Target, an L,D-transpeptidase family protein from Streptomyces (possibly a single domain): MTEPPPVLLRPKDGSVPLGWEAIRVARFYGLQVLTRLNPPGTVVIDPVGQAVYLFVALGATGQWPPLPEQGRLTVTTSVDLPPASRRTPPGTYWLVPPSRGAIRLTNADALRKALADLLPEWTGGLR

Starting nanobody, numbered sequentially along its chain: QVQLVESGGGLVQPGRSLRLSCAASGYTSDIYMMAWYRQAPGKQRELVASIFSGGVTLYADSVKGRFTISRDNGKNTVYLQMNSLKPEDTAVYYCNVGYGSYWGQGTQVTVSS

The site combined a helical stretch of the target (Arg27 to Thr35), strand residues including Tyr93, Leu95 and Val96, and nearby loops. In the starting nanobody, CDR2 covered the helix: Phe52 packed against target Leu31, Leu34 and Leu95, Val56 against Leu31, and Leu58 against Gln32. In CDR1, Asp30 formed a salt bridge with target Arg87, and Tyr32 rested on Pro40 and Val96. Framework Leu47 met target Thr35.

All structures and binding effects described here were computed, not measured. Each variant was built on the template, the best design up to that point, and compared with it. Substitutions always refer to the nanobody.

Ser50→Pro in CDR2 increased predicted affinity. Serine had only grazed target Thr35, whereas the proline ring packed against it, probably offering a better nonpolar partner for the threonine methyl group. This variant became the template.

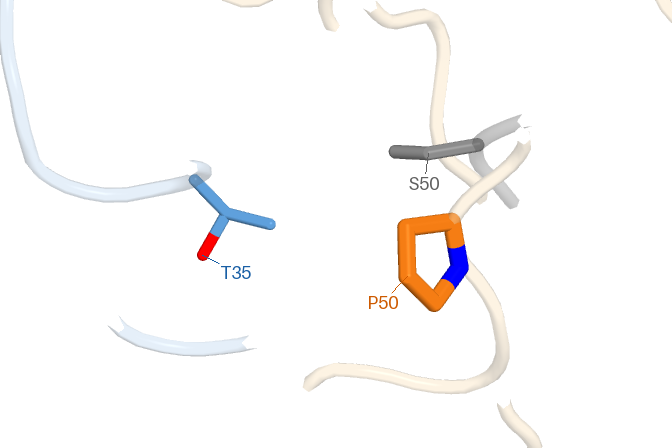
Ser50→Pro beside target Thr35, with the old side chain in gray, the new one in orange and the target in blue. In every panel, a dashed line is a polar contact in that particular model; the text follows the consensus of the predictions, so the two can differ.

Phe52→Leu was predicted to destabilize the complex severely. Phenylalanine had lain against target Leu31, Leu34 and Leu95, and with leucine no reliable pose emerged. The old contacts alone did not explain why another hydrophobic residue fared so poorly.

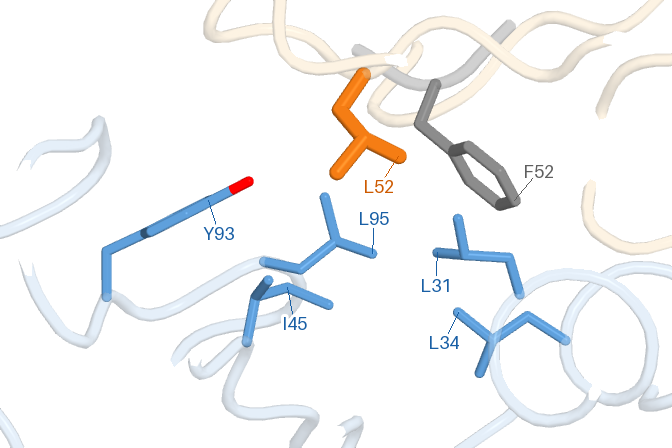
Phe52→Leu with target Leu31, Leu34, Ile45, Tyr93 and Leu95.

Together, Tyr32→Phe, Pro50→Ser, Leu58→Ile and Gly100→Arg sharply decreased predicted affinity, leaving the binding geometry uncertain. In the template, Tyr32 had hydrogen-bonded to the backbone of target Leu34, and Leu58 had packed on Phe28, Leu31 and Gln32. Removing the tyrosine hydroxyl and the proline may have contributed, but the effects could not be separated.

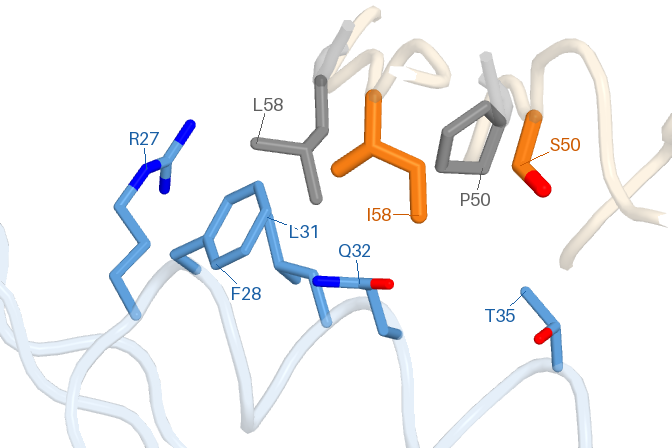
Leu58→Ile and Pro50→Ser with target Arg27, Phe28, Leu31, Gln32 and Thr35.

Gly100→Ser in CDR3 left predicted affinity essentially unchanged. Glycine had brushed target Asn38 and serine made no lasting contact, suggesting a position at the rim of the interface. The template was kept.

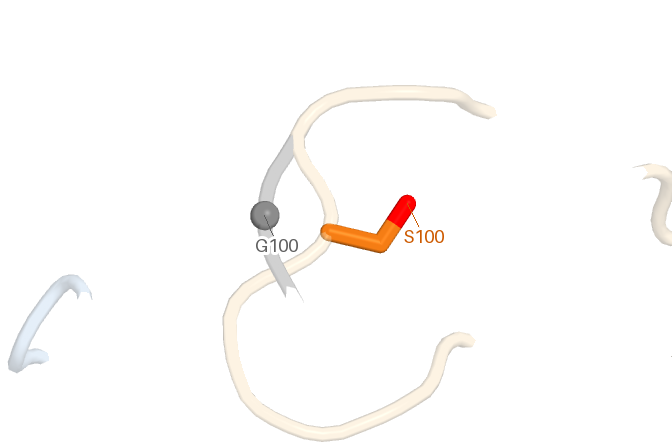
Gly100→Ser, with the old binder laid onto the new pose and no target residue close enough to draw.

With Gly100→Arg alone, predicted affinity decreased. Arginine came no nearer to engaging target Asn38 than glycine had, and nanobody Val56 lost its packing on target Leu31. The long, charged side chain may have disturbed the pose without gaining anything in return.

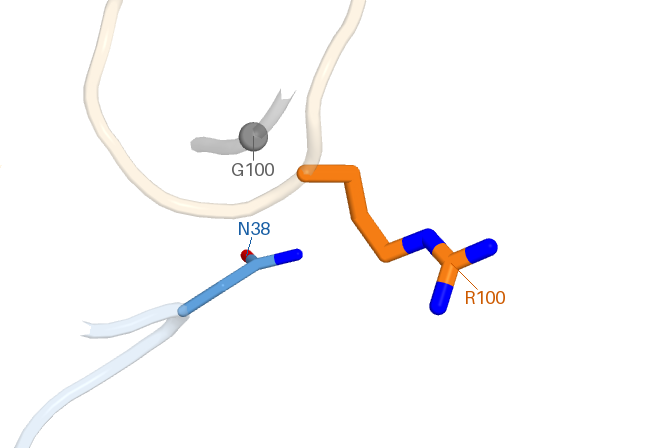
Gly100→Arg near target Asn38.

Phe52→Trp caused a large decrease in predicted affinity, and the nanobody could not be placed with confidence. The indole was plausibly too bulky for the space that phenylalanine had occupied among target Leu31, Leu34 and Leu95.

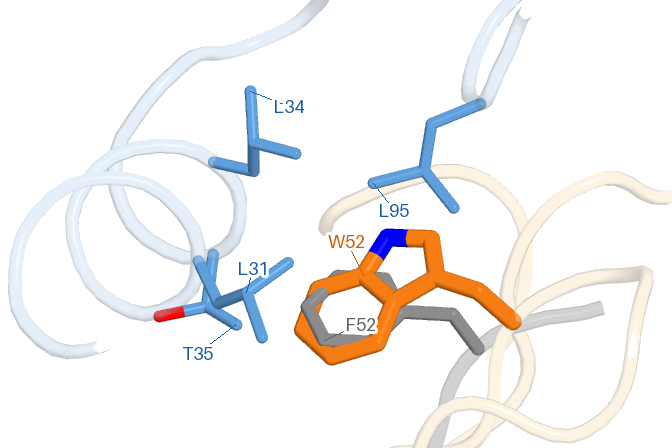
Phe52→Trp with target Leu31, Leu34, Thr35 and Leu95.

A variant combining Tyr32→Val, Ser53→Trp, Thr57→Asp and Gly98→Asn was predicted to destabilize the complex strongly and gave no dependable pose. Valine could not reproduce the tyrosine's hydrogen bond to target Leu34, and Thr57 had made a backbone hydrogen bond to target Arg27. Larger residues also replaced Ser53, which had skimmed target Arg87 and Leu95, and Gly98, which had skimmed Leu37 and Asn38. No single cause could be assigned.

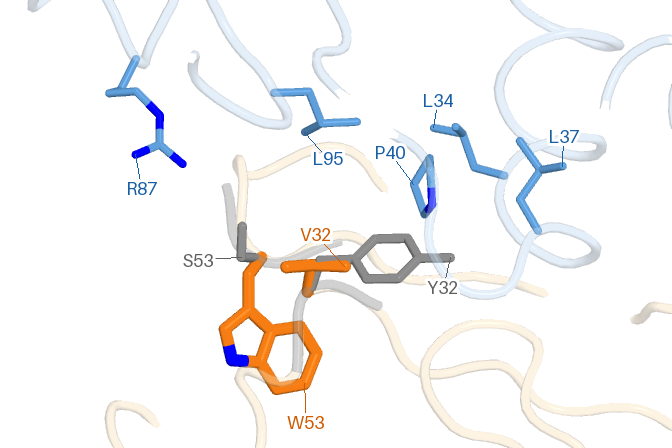
Tyr32→Val and Ser53→Trp, laid onto the earlier pose, with target Leu34, Leu37, Pro40, Arg87 and Leu95.

Predicted affinity decreased with Thr57→Gly in CDR2. The backbone hydrogen bond to target Arg27 disappeared, and glycine made no steady contact. Since glycine retains the same backbone groups, added flexibility was a likely explanation.

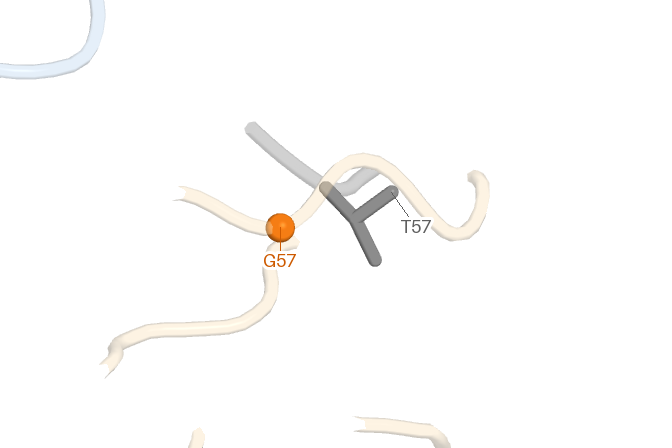
Thr57→Gly, with no target residue close enough to draw.

Val56→Glu produced a large increase in predicted affinity. Valine had packed only on target Leu31. Glutamate kept that contact, extended along Arg27 and hydrogen-bonded to Tyr93, while nanobody Tyr32 gained packing on target Leu95. The side chain seemed to suit this spot because its methylenes could pack while its carboxylate reached a polar partner. Glu56 was carried forward.

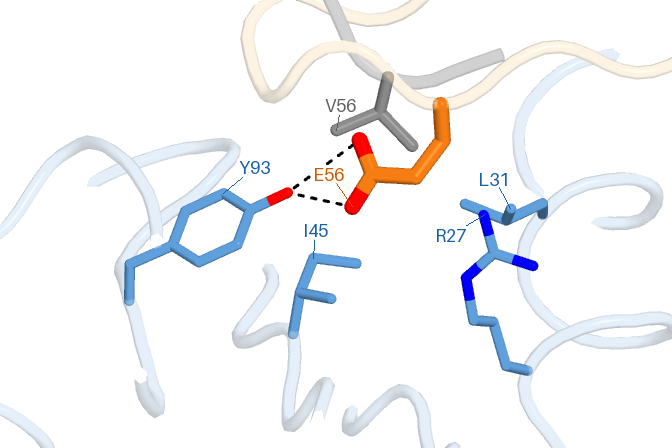
Val56→Glu with target Arg27, Leu31, Ile45 and Tyr93.

Introducing Tyr32→Leu, Pro50→Tyr, Phe52→Ile and Gly100→Tyr at once greatly decreased predicted affinity, and no credible pose remained. The variant removed the rings that had covered target Pro40, Val96 and the leucine patch, and added bulk beside Thr35 and Asn38. Either lost packing or crowding could have been responsible.

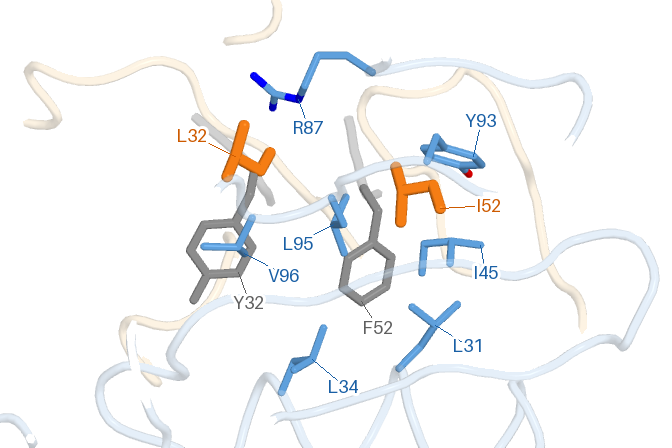
Tyr32→Leu and Phe52→Ile with target Leu31, Leu34, Ile45, Arg87, Tyr93, Leu95 and Val96.

The pair Phe52→Val and Tyr99→Met was predicted to stabilize the complex. Of the phenylalanine's contacts, valine kept only target Leu95, and methionine in CDR3 grazed Asn38 as tyrosine had. The gains lay elsewhere: nanobody Met33 packed on target Leu34, Glu56 reached Ile45, and Thr57 regained its backbone hydrogen bond to Arg27. The smaller side chains may have let their neighbors settle closer, although neither substitution was tested alone. Both entered the template.

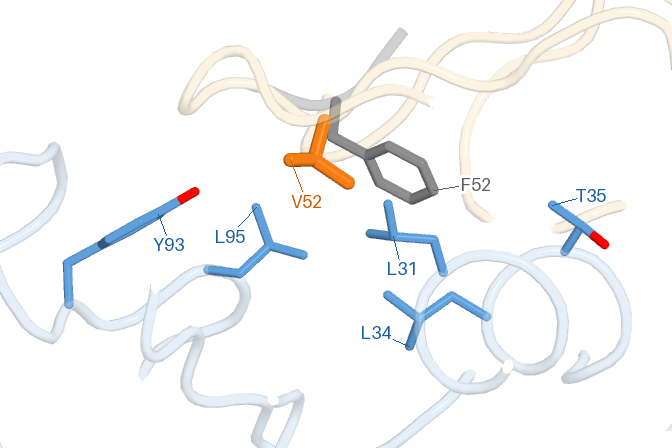
Phe52→Val with target Leu31, Leu34, Thr35, Tyr93 and Leu95.

Pro50→Ser, Val52→Phe, Glu56→Leu and Met99→Tyr together decreased predicted affinity. Phenylalanine recovered target Leu31 and Leu34, while positions 50 and 99 remained marginal contacts. Leu56 packed on target Arg27 and Leu31 but lost Ile45 and Tyr93, including the hydrogen bond. Nanobody Met33, Thr57 and Leu58 also lost their contacts with target Leu34, Arg27 and Phe28, respectively. This was consistent with a need for a polar tip at position 56, without isolating it.

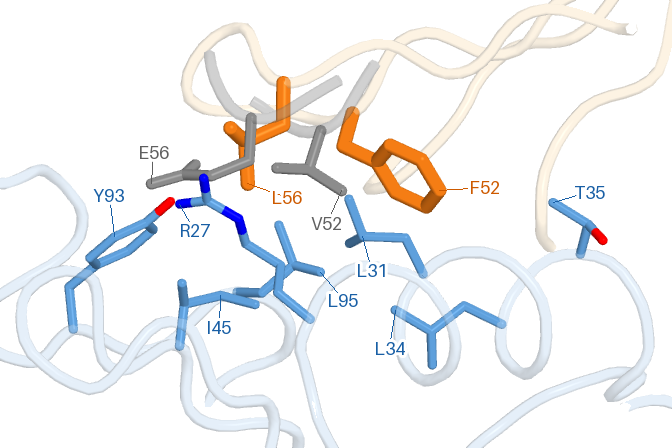
Glu56→Leu and Val52→Phe with target Arg27, Leu31, Leu34, Thr35, Ile45, Tyr93 and Leu95.

Gly100→Asn was predicted to be about neutral. Like glycine, asparagine made only glancing contact with target Asn38. Nanobody Met99 gained packing on target Leu34, Pro40 and Val96, but with no net benefit, and the template stayed as it was.

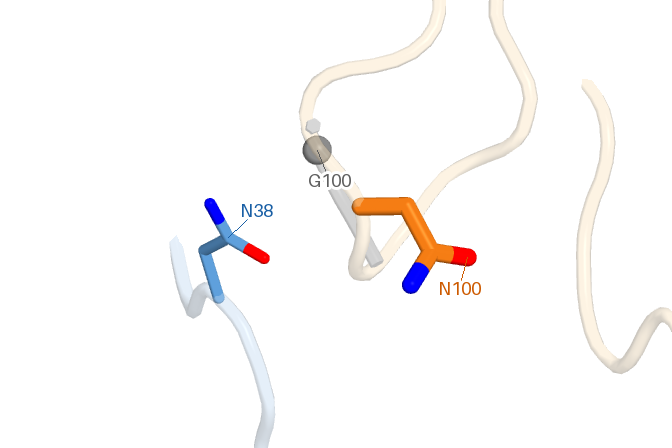
Gly100→Asn near target Asn38.

With Tyr32→Asn, Ser53→Arg, Leu58→Ile and Gly100→Ala, predicted affinity increased. Asn32 gave up the tyrosine's packing on target Pro40 and Val96 but stayed against Leu95, hydrogen-bonding to its backbone and to Arg87. Arg53, replacing a serine that had hardly reached the target, packed on Arg87 despite their like charges. Ile58 added target Arg27 to the leucine's helix contacts, and Ala100 remained peripheral.

Elsewhere, nanobody Gly54 gained a backbone hydrogen bond to target Tyr93, Met99 packed on Leu34, and Glu56 gained Pro47 while losing Leu31. The bond from Thr57 to target Arg27 was lost. The new polar contacts may have outweighed the losses, but credit belonged to the set, which became the template.

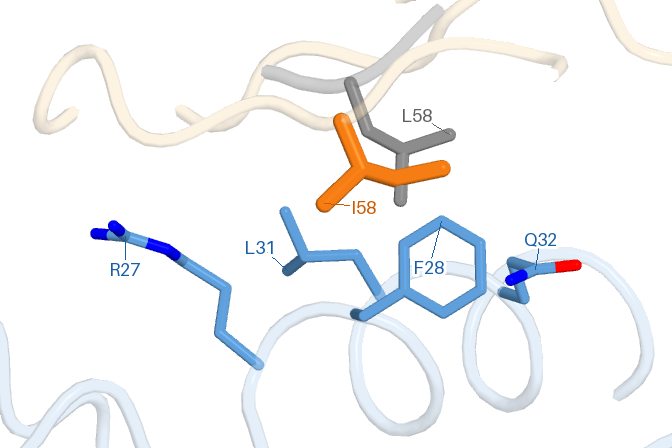
Leu58→Ile with target Arg27, Phe28, Leu31 and Gln32.

Gly54→Asn in CDR2 was predicted to destabilize the complex markedly, and no trustworthy pose was found. Glycine's backbone had bonded to target Tyr93, an approach that may have left little room for a side chain.

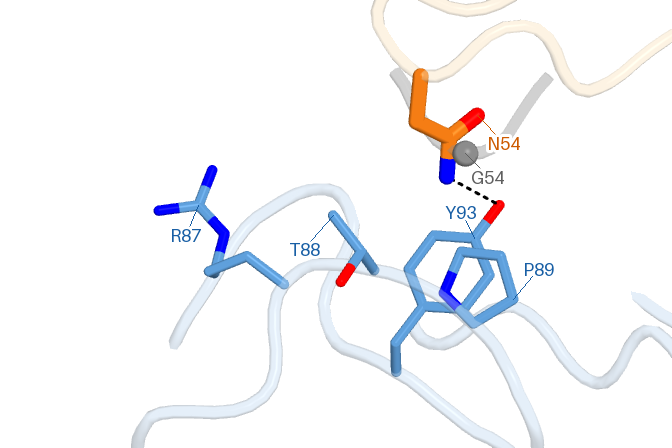
Gly54→Asn with target Arg87, Thr88, Pro89 and Tyr93.

Predicted affinity decreased steeply with Gly54→Val. Valine packed on target Thr88, Pro89 and Tyr93, but the backbone hydrogen bond was gone. Nanobody Glu56 lost target Ile45 and Pro47, and Ile58 lost Arg27, although Thr57 recovered its bond to that arginine. The side chain appeared to have displaced the loop, costing more than its own packing supplied.

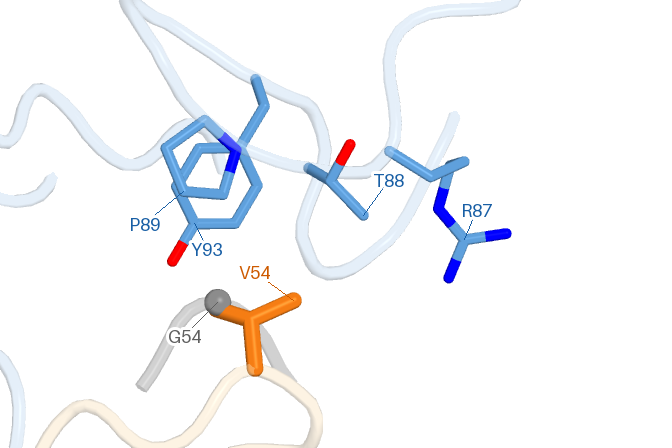
Gly54→Val with target Arg87, Thr88, Pro89 and Tyr93.

Gly54→Gln with Met99→Arg led to a large decrease in predicted affinity and an unresolved pose. Glutamine again added bulk next to target Tyr93, while arginine put a charge where methionine had packed on target Leu34, Pro40 and Val96. Given the other variants at position 54, glutamine alone might have accounted for the result.

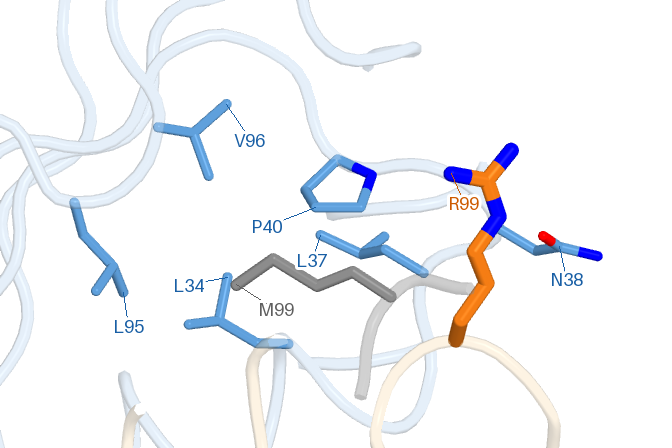
Met99→Arg with target Leu34, Leu37, Asn38, Pro40, Leu95 and Val96.

The best design therefore carried Asn32, Pro50, Val52, Arg53, Glu56, Ile58, Met99 and Ala100. Its interface was modelled with confidence, and its predicted affinity was far higher than that of the starting nanobody.

Final sequence: QVQLVESGGGLVQPGRSLRLSCAASGYTSDINMMAWYRQAPGKQRELVAPIVRGGETIYADSVKGRFTISRDNGKNTVYLQMNSLKPEDTAVYYCNVGMASYWGQGTQVTVSS

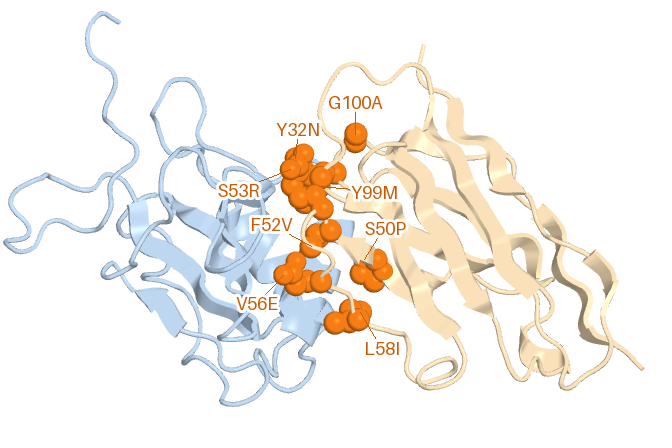
The final complex, with the target in pale blue, the nanobody in pale orange and side chains that differ from the start as orange spheres.

For this target, the predictions favored hydrophobic cover of the helix and adjoining strand, edged with hydrogen bonds. Nanobody Met33, Leu47 and Ile58 covered the helix, Val52 met target Leu95, and Met99 lay across Leu34, Pro40 and Val96. Polar anchors came from nanobody Glu56 and the Gly54 backbone to target Tyr93, from Asn32 to Arg87 and the Leu95 backbone, and from Ser101 to Asn38.

The clearest predicted preferences were for a long side chain with a hydrogen-bond acceptor at nanobody position 56, glycine at 54, and proline over serine at 50. Asn32, Val52, Arg53, Ile58 and Met99 were supported only in combination, and position 100 tolerated small residues. The predictions argued against adding a side chain at 54, swapping Phe52 for leucine or tryptophan alone, and placing glycine at 57 or arginine at 100.